The target is a nuclear transport factor 2 family protein from Flavobacterium, and the binder is a 67-residue minibinder.

Target sequence: MKSSDTKESSIRAVLTNYFNGIYNGDVPLLQSVFYSQAIIGFDLSGETHFKTLNQYLEGVKNRKSPKELGEEFKMKIISLEIINNTAMAKVQVPIFEYDYYDFLSLIVVDGKWVISNKLASKVN

Starting binder sequence: SAQEEYEAILEELSEYVSEERLEDFKRGIERRVERLMREKGLTREEALEKALEDLAGFILDQFLPVN

A model of the two together, with the target as the first chain:
Amino acid sequence: MKSSDTKESSIRAVLTNYFNGIYNGDVPLLQSVFYSQAIIGFDLSGETHFKTLNQYLEGVKNRKSPKELGEEFKMKIISLEIINNTAMAKVQVPIFEYDYYDFLSLIVVDGKWVISNKLASKVN
Amino acid sequence: SAQEEYEAILEELSEYVSEERLEDFKRGIERRVERLMREKGLTREEALEKALEDLAGFILDQFLPVN
């Protein structure tokens, strides 16, 4: 109960911060949920693009946020699998009129859960 | 006009992105236009102008080369 429930609670908090960071365009919050050398990949209609964390955050900074555009918050966790101090989450992030799904890998670094890999793709 | 501006953007983008990505871009703009017309009561021209304004930063981020 305690260790497993604590891991799940910690990971869900990280994912909630991830969602709020995107929804509000909150660059410091988004930076806080990622490993500094996280791999961030996008499948953009069959074309693969990679960004560093700094490149990703620059894009967030230089755009109107979903909140600023008046979009509803519809982000949710689809599934979460935890093995020891690693985890994989599938999440849905509907923003900017696109239906994004992300595969997120998480790991513990210096006692904290962080996102180490983000792979996002648009569906429809 | 917003329609003329939109068509100029499409022509420019067609030189940098695949047809599949261009169609994806069109879908996003049209969804925003439809939402704005429905929720804000805008004409199509007004909605298109606002959609292009609202999504400008996102569009640039999505279609700029990543190095």

The structures and the outcomes described here are all computed, not measured: each effect is read from a predicted complex, judged at the binding interface.

## D54L

D54L, compared with the starting design, is predicted to reduce affinity for the target, and by a large margin. Asp54 sits in the binder's third helix, where it forms a salt bridge with the target's Lys64 and rests against the target's Leu69. With leucine there, the prediction no longer settles on a dependable way of docking the two proteins, so no new contacts can be trusted. A likely reason is charge: leucine could suit Leu69, but it has nothing to offer Lys64. The starting design remains the best so far.

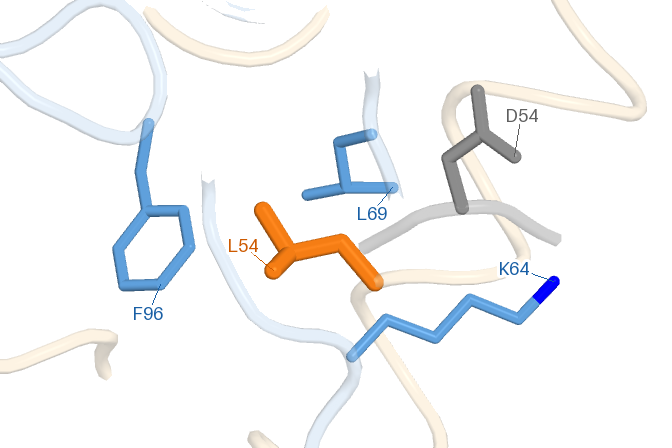
Close-up of D54L near the target's Lys64, Leu69 and Phe96, with the old side chain in gray, the new one in orange and the target's residues in blue. The close-ups each come from a single predicted structure, whose polar contacts are dashed; the discussion ignores those that don't recur across predictions.

## D24N

The binder bearing D24N is predicted to stick to the target far worse than the best design so far. Asp24, in the binder's second helix, is busy: it hydrogen-bonds to the target's Ser45, lies against Tyr98 and forms a salt bridge with Lys122, while its backbone hydrogen-bonds to Tyr98. Asparagine is almost the same size but carries no charge, and the docked arrangement becomes unreliable. Losing the attraction to Lys122 probably matters here. The mutation is dropped.

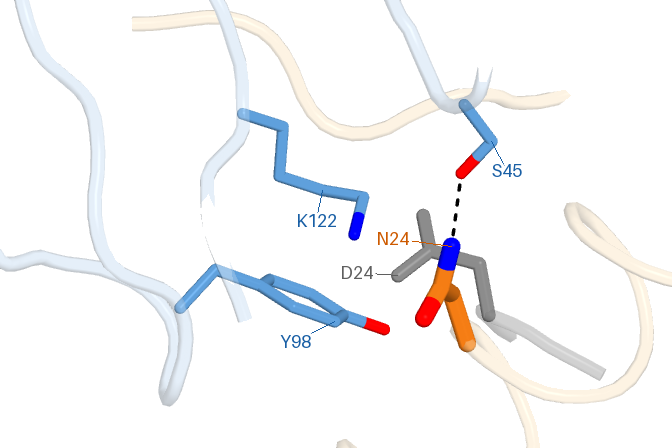
Close-up of D24N with the target's Ser45, Tyr98 and Lys122.

## R31P

The binder is altered by R31P. Its grip on the target is thereby loosened, the prediction says. Arg31 lies in the second helix, where its side chain hydrogen-bonds to the backbone of the target's Glu97 and also rests against that residue. Proline still touches Glu97 but loses the hydrogen bond. Elsewhere, the binder's Leu55 loses its contact with the target's Phe96, and Val66 loses its contact with Lys51. Proline also fits poorly inside helices, so the damage may go beyond one lost bond. The starting design stays in place.

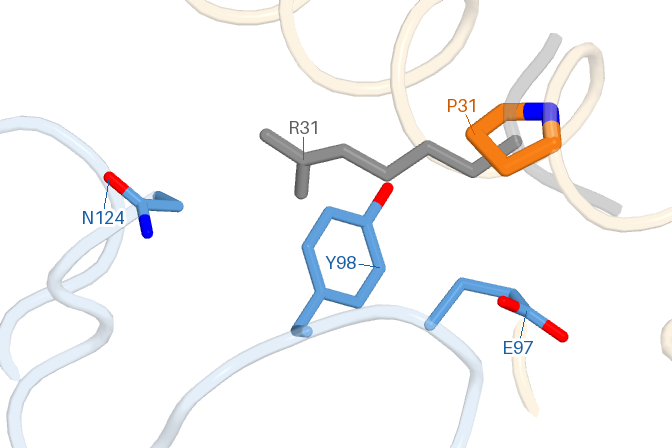
Close-up of R31P with the target's Glu97, Tyr98 and Asn124.

## V66S

The V66S variant should bind the target more tightly than the best design so far, according to the prediction. Val66 is in the loop at the binder's tail end, where it leans on the target's Lys51. Serine is smaller and more polar, and it makes no steady contact with the target at all. The gain therefore comes without any new interaction to point to. Perhaps a greasy side chain beside a charged lysine was worth little, but the contacts don't settle it. V66S is carried forward, and serine is now the residue at position 66.

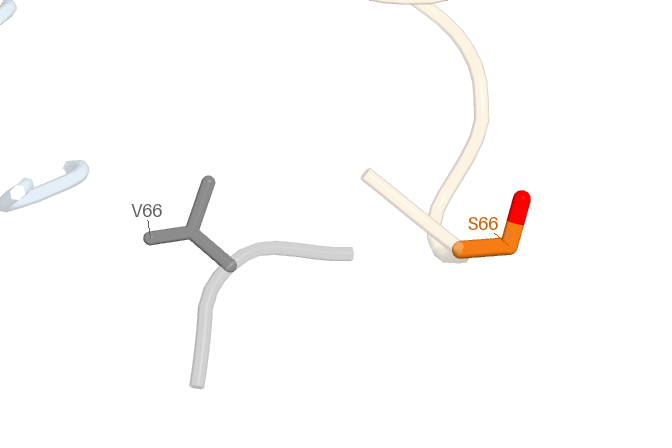
Close-up of V66S, with the old binder laid onto the new pose and no target residue close enough to be drawn.

## R21P

Consider R21P, which is predicted to worsen binding. Arg21, in the second helix, touches the target's Leu44, Ser45 and Glu47 and forms a salt bridge with Glu47. Proline keeps some contact with Ser45 and Glu47, but it loses Leu44 and the salt bridge. Other parts of the binder pick up contacts: Ser18 through its backbone to Glu47, Arg31 to Asn124 and Phe58 to Tyr100. These don't make up the difference. An uncharged residue can't answer Glu47 as arginine does, which is the simplest explanation. The V66S design remains the best.

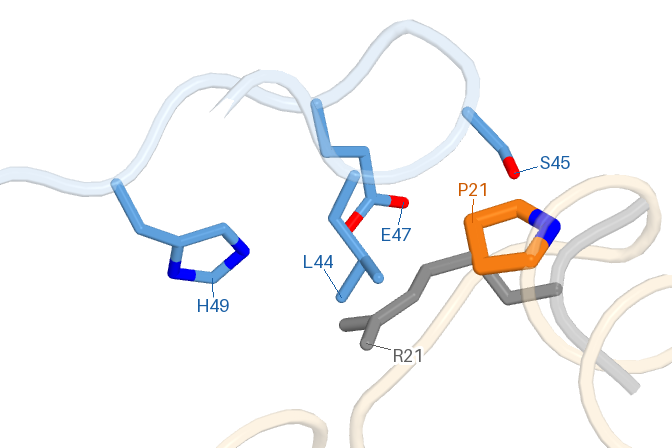
Close-up of R21P with the target's Leu44, Ser45, Glu47 and His49.

## D61K

D61K, compared with the best design so far, is predicted to reduce affinity for the target severely. Asp61 is in the third helix, where it forms a salt bridge with the target's Lys51 and sits against Gly59. Lysine reverses the charge, and the predicted complex loses its dependable docking. Placing a positive side chain where a negative one was paired with Lys51 should replace attraction with repulsion, which fits the size of the drop. The mutation isn't kept.

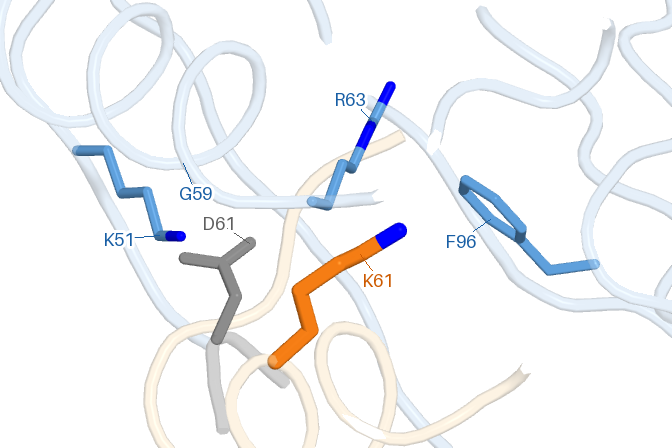
Close-up of D61K with the target's Lys51, Gly59, Arg63 and Phe96.

## F25L

The binder bearing F25L is predicted to stick to the target better than the best design so far. Phe25 sits in the second helix and has only glancing contact with the target's Tyr98. Leucine is smaller and has no aromatic ring, yet its contact is just as slight. The one listed change elsewhere is a loss, as the binder's Leu55 no longer touches Phe96. Nothing in these contacts explains the improvement, so it's best taken as a result without a clear cause. F25L joins V66S in the best design.

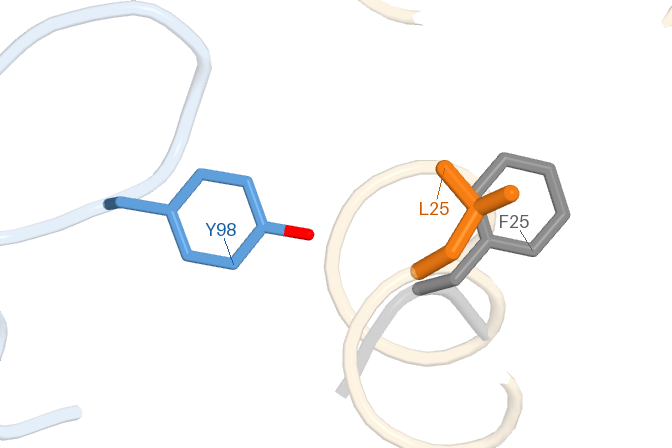
Close-up of F25L with the target's Tyr98.

## R21D

The binder is altered by R21D. Its grip on the target is thereby loosened, again as a prediction. Arg21 starts out touching the target's Leu44 and Glu47, with a salt bridge to the latter. Aspartate still reaches Leu44 and gains a hydrogen bond to Ser45, but its negative charge now lies close to the negative Glu47. The binder's Ser18 also loses its hydrogen bond to Glu47, while Gln62 gains one to Tyr100. Swapping attraction for repulsion at Glu47 is the likely cost. Arginine stays at position 21.

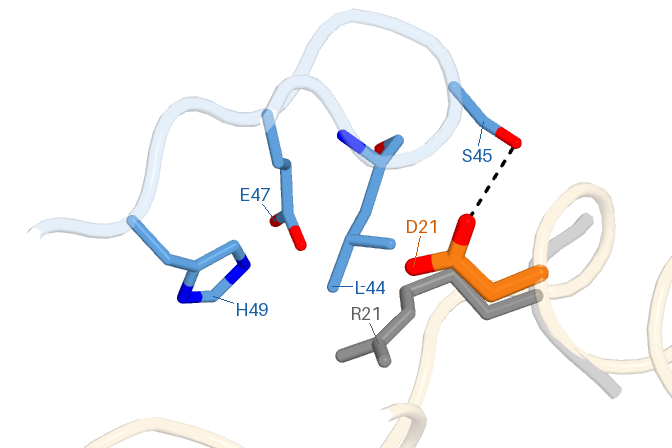
Close-up of R21D with the target's Leu44, Ser45, Glu47 and His49.

## F58W

The F58W variant should bind the target less tightly than the best design so far, if the prediction holds. Phe58, in the third helix, rests against two aromatic residues of the target, Phe96 and Tyr98. Tryptophan keeps both contacts and adds one with Arg63, so a simple tally of contacts would favor it. The larger ring may be more than this spot comfortably holds, though the contacts alone don't prove that. Phenylalanine is retained.

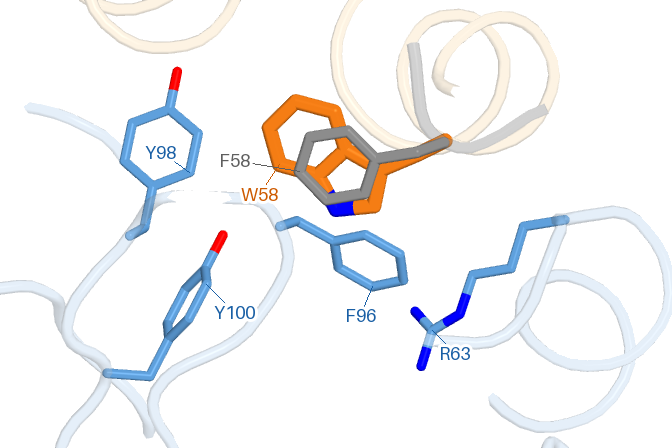
Close-up of F58W with the target's Arg63, Phe96, Tyr98 and Tyr100.

## D24Q

Consider D24Q, which is predicted to worsen binding. This returns to the second-helix position that faces the target's Tyr98 and Lys122. Glutamine holds on to a good deal: the backbone hydrogen bond to Tyr98, contact with that same tyrosine, and a new hydrogen bond to Ser45. It also touches Lys122, but without a charge it can't form the salt bridge. As with D24N, the missing negative charge is the most natural explanation. Aspartate stays.

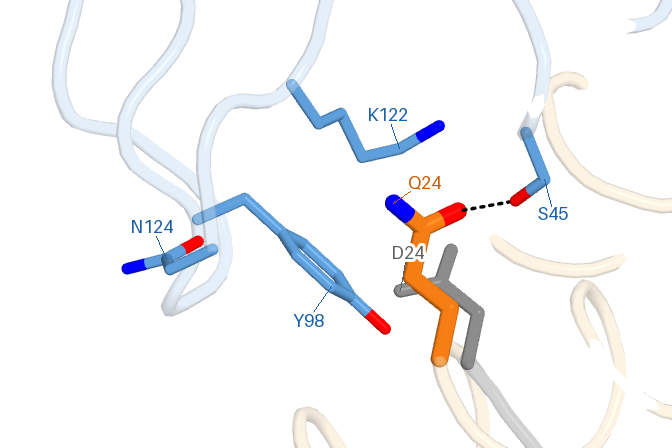
Close-up of D24Q with the target's Ser45, Tyr98, Lys122 and Asn124.

## D24R

D24R, compared with the best design so far, is predicted to reduce affinity for the target by a large margin. The same aspartate is now replaced by a long, positively charged side chain. The salt bridge partner, Lys122, is positive too, so the two would be expected to repel each other. The prediction no longer gives a trustworthy docked arrangement, and individual contacts can't be read from it. The best design is unchanged.

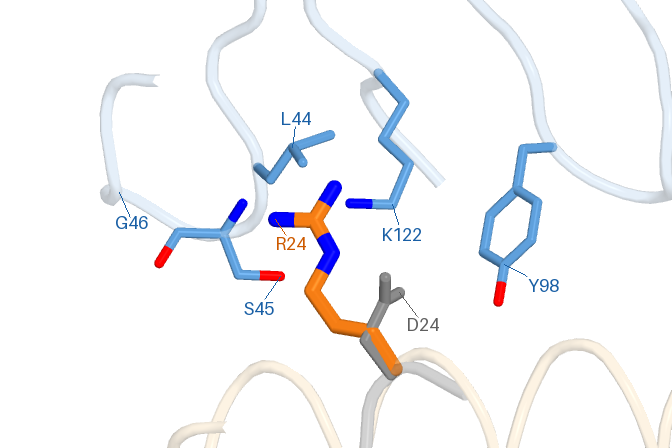
Close-up of D24R, laid onto the earlier design's pose, with the target's Leu44, Ser45, Gly46, Tyr98 and Lys122.

## R21K

The binder bearing R21K is predicted to stick to the target about as well as the best design so far. Lysine keeps the positive charge of arginine and, with it, the salt bridge to the target's Glu47. It also touches Leu44 and Ser45. Around it, the binder's Gly28 gains a backbone hydrogen bond to Tyr98, and both Phe58 and Gln62 reach Tyr100, while Asp24 loses its contact with Tyr98. Keeping the charge seems to be what matters most here. With no clear gain, R21K isn't carried forward.

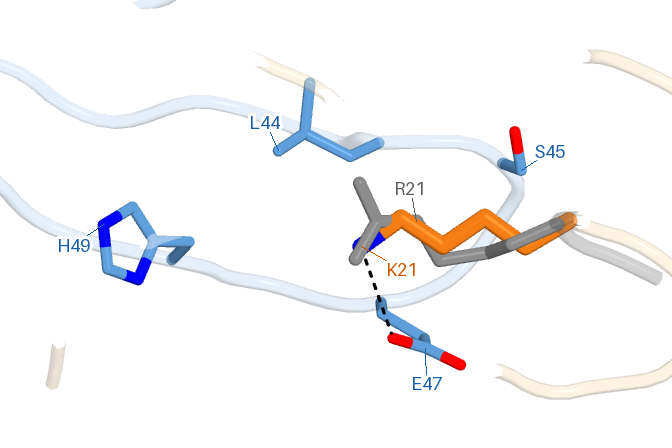
Close-up of R21K with the target's Leu44, Ser45, Glu47 and His49.

## D54Q

The binder is altered by D54Q. Its grip on the target is thereby loosened, by the model's reckoning. Asp54 pairs with the target's Lys64 and lies against Leu69. Glutamine keeps the contact with Leu69 but gives up the salt bridge. The binder's Arg32 gains a salt bridge with the target's Glu71, which isn't enough to compensate. Like D54L, this variant removes the negative charge facing Lys64, and that is the likeliest cause. Aspartate remains at position 54.

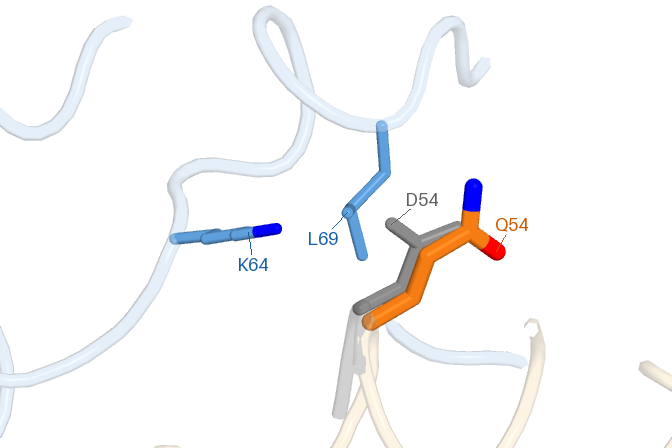
Close-up of D54Q with the target's Lys64 and Leu69.

## F58H

The F58H variant should bind the target much less tightly than the best design so far, the prediction suggests. Phe58 normally touches both Phe96 and Tyr98 on the target. Histidine still reaches Phe96 but loses Tyr98. Its ring is aromatic, but smaller and more polar than phenylalanine's, so it is probably a weaker partner for this greasy, aromatic patch. Phenylalanine stays.

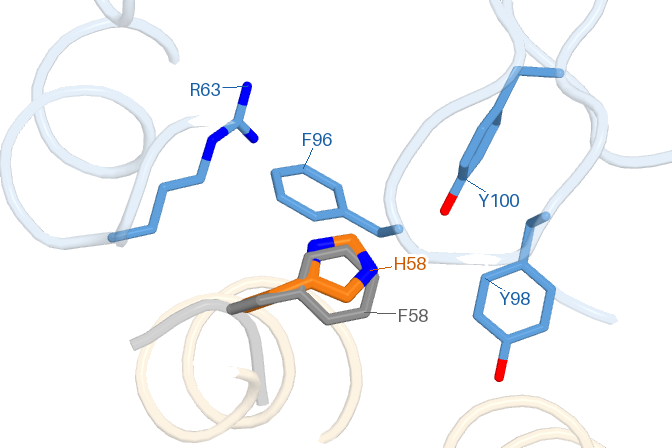
Close-up of F58H with the target's Arg63, Phe96, Tyr98 and Tyr100.

## G57Q

Consider G57Q, which is predicted to worsen binding greatly. Gly57, in the third helix, comes only lightly near the target's Asn62 and Arg63. Glutamine makes fuller contact with both, yet the binder's Asp61 loses its contact with Gly59. The probable trouble is size: glycine has no side chain, and a long one here may disturb how the helix sits against the target. The mutation is left out.

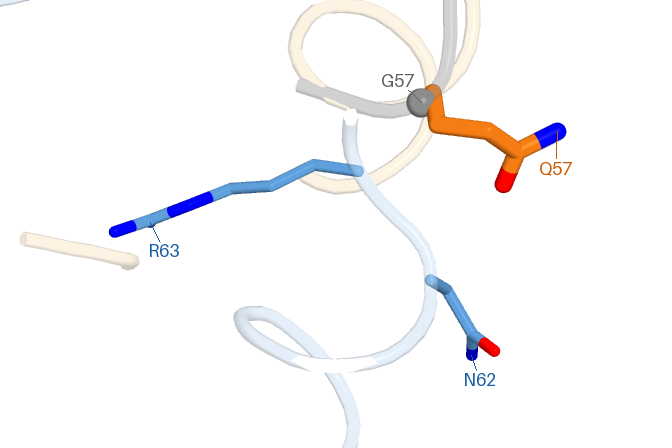
Close-up of G57Q with the target's Asn62 and Arg63.

## S66V

S66V, compared with the best design so far, is predicted to reduce affinity for the target. This restores the valine that the binder started with in its tail loop. Neither serine nor this valine makes a steady contact with the target, so the contacts don't explain the drop. The result does agree with V66S, since serine comes out ahead in both directions, even with F25L now present. Serine is kept.

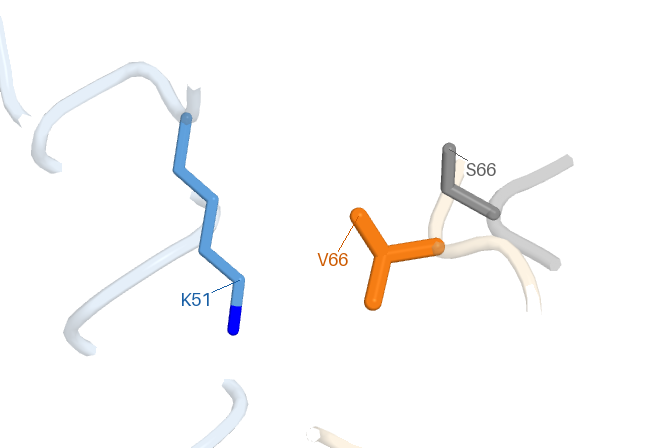
Close-up of S66V with the target's Lys51.

## Q62E

The binder bearing Q62E is predicted to stick to the target better than the best design so far. Gln62, in the third helix, has only light contact with the target's Leu44, Lys51 and Tyr100. Glutamate settles against Leu44 and Tyr100, hydrogen-bonds to Tyr100 and forms a salt bridge with Lys122. Gly28 of the binder also gains a backbone hydrogen bond to Tyr98. One less welcome change is that the binder's Arg21 now sits near the like-charged Lys122. The new negative charge beside Lys122 plausibly outweighs that. Q62E is carried forward.

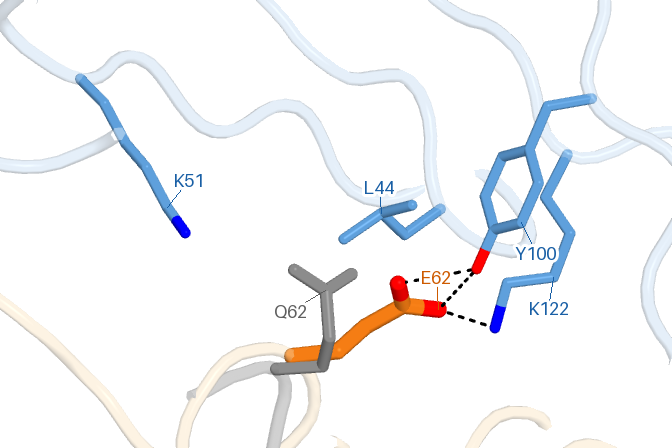
Close-up of Q62E with the target's Leu44, Lys51, Tyr100 and Lys122.

## The best design

The overall best design combines V66S, F25L and Q62E, and it is predicted to bind far better than the starting binder.

Final binder sequence: SAQEEYEAILEELSEYVSEERLEDLKRGIERRVERLMREKGLTREEALEKALEDLAGFILDEFLPSN

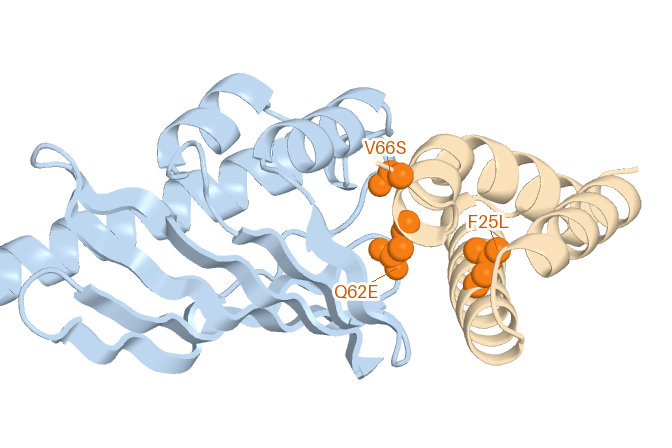
The whole final complex, with the target in pale blue, the binder in pale orange, and the side chains changed by F25L, Q62E and V66S as orange spheres.

## What this target wants from a binder

The predictions favor negative side chains facing the target's lysines. Aspartate does this at position 54 for Lys64, at 61 for Lys51 and at 24 for Lys122, and every replacement tried at these positions is predicted to weaken binding. At position 62, glutamate is favored over glutamine, and it also engages Lys122.

Position 21 needs a positive side chain for Glu47: arginine and lysine come out level, while proline and aspartate do worse. Arg31 holds the backbone of Glu97, though only proline was tried in its place. Arg32 and Arg35 form salt bridges with Glu97 in the final model, but neither was tested.

Position 58 favors phenylalanine against Phe96 and Tyr98, over both the larger tryptophan and the more polar histidine. Position 57 favors glycine over glutamine, probably for lack of room. Serine at 66 and leucine at 25 are also favored, for reasons the contacts leave open.

What to avoid, then, is removing or reversing a charge that already has a partner, putting proline at the helix positions tested, and assuming that more contacts mean better binding. F58W and G57Q both add contacts and are still predicted to do worse.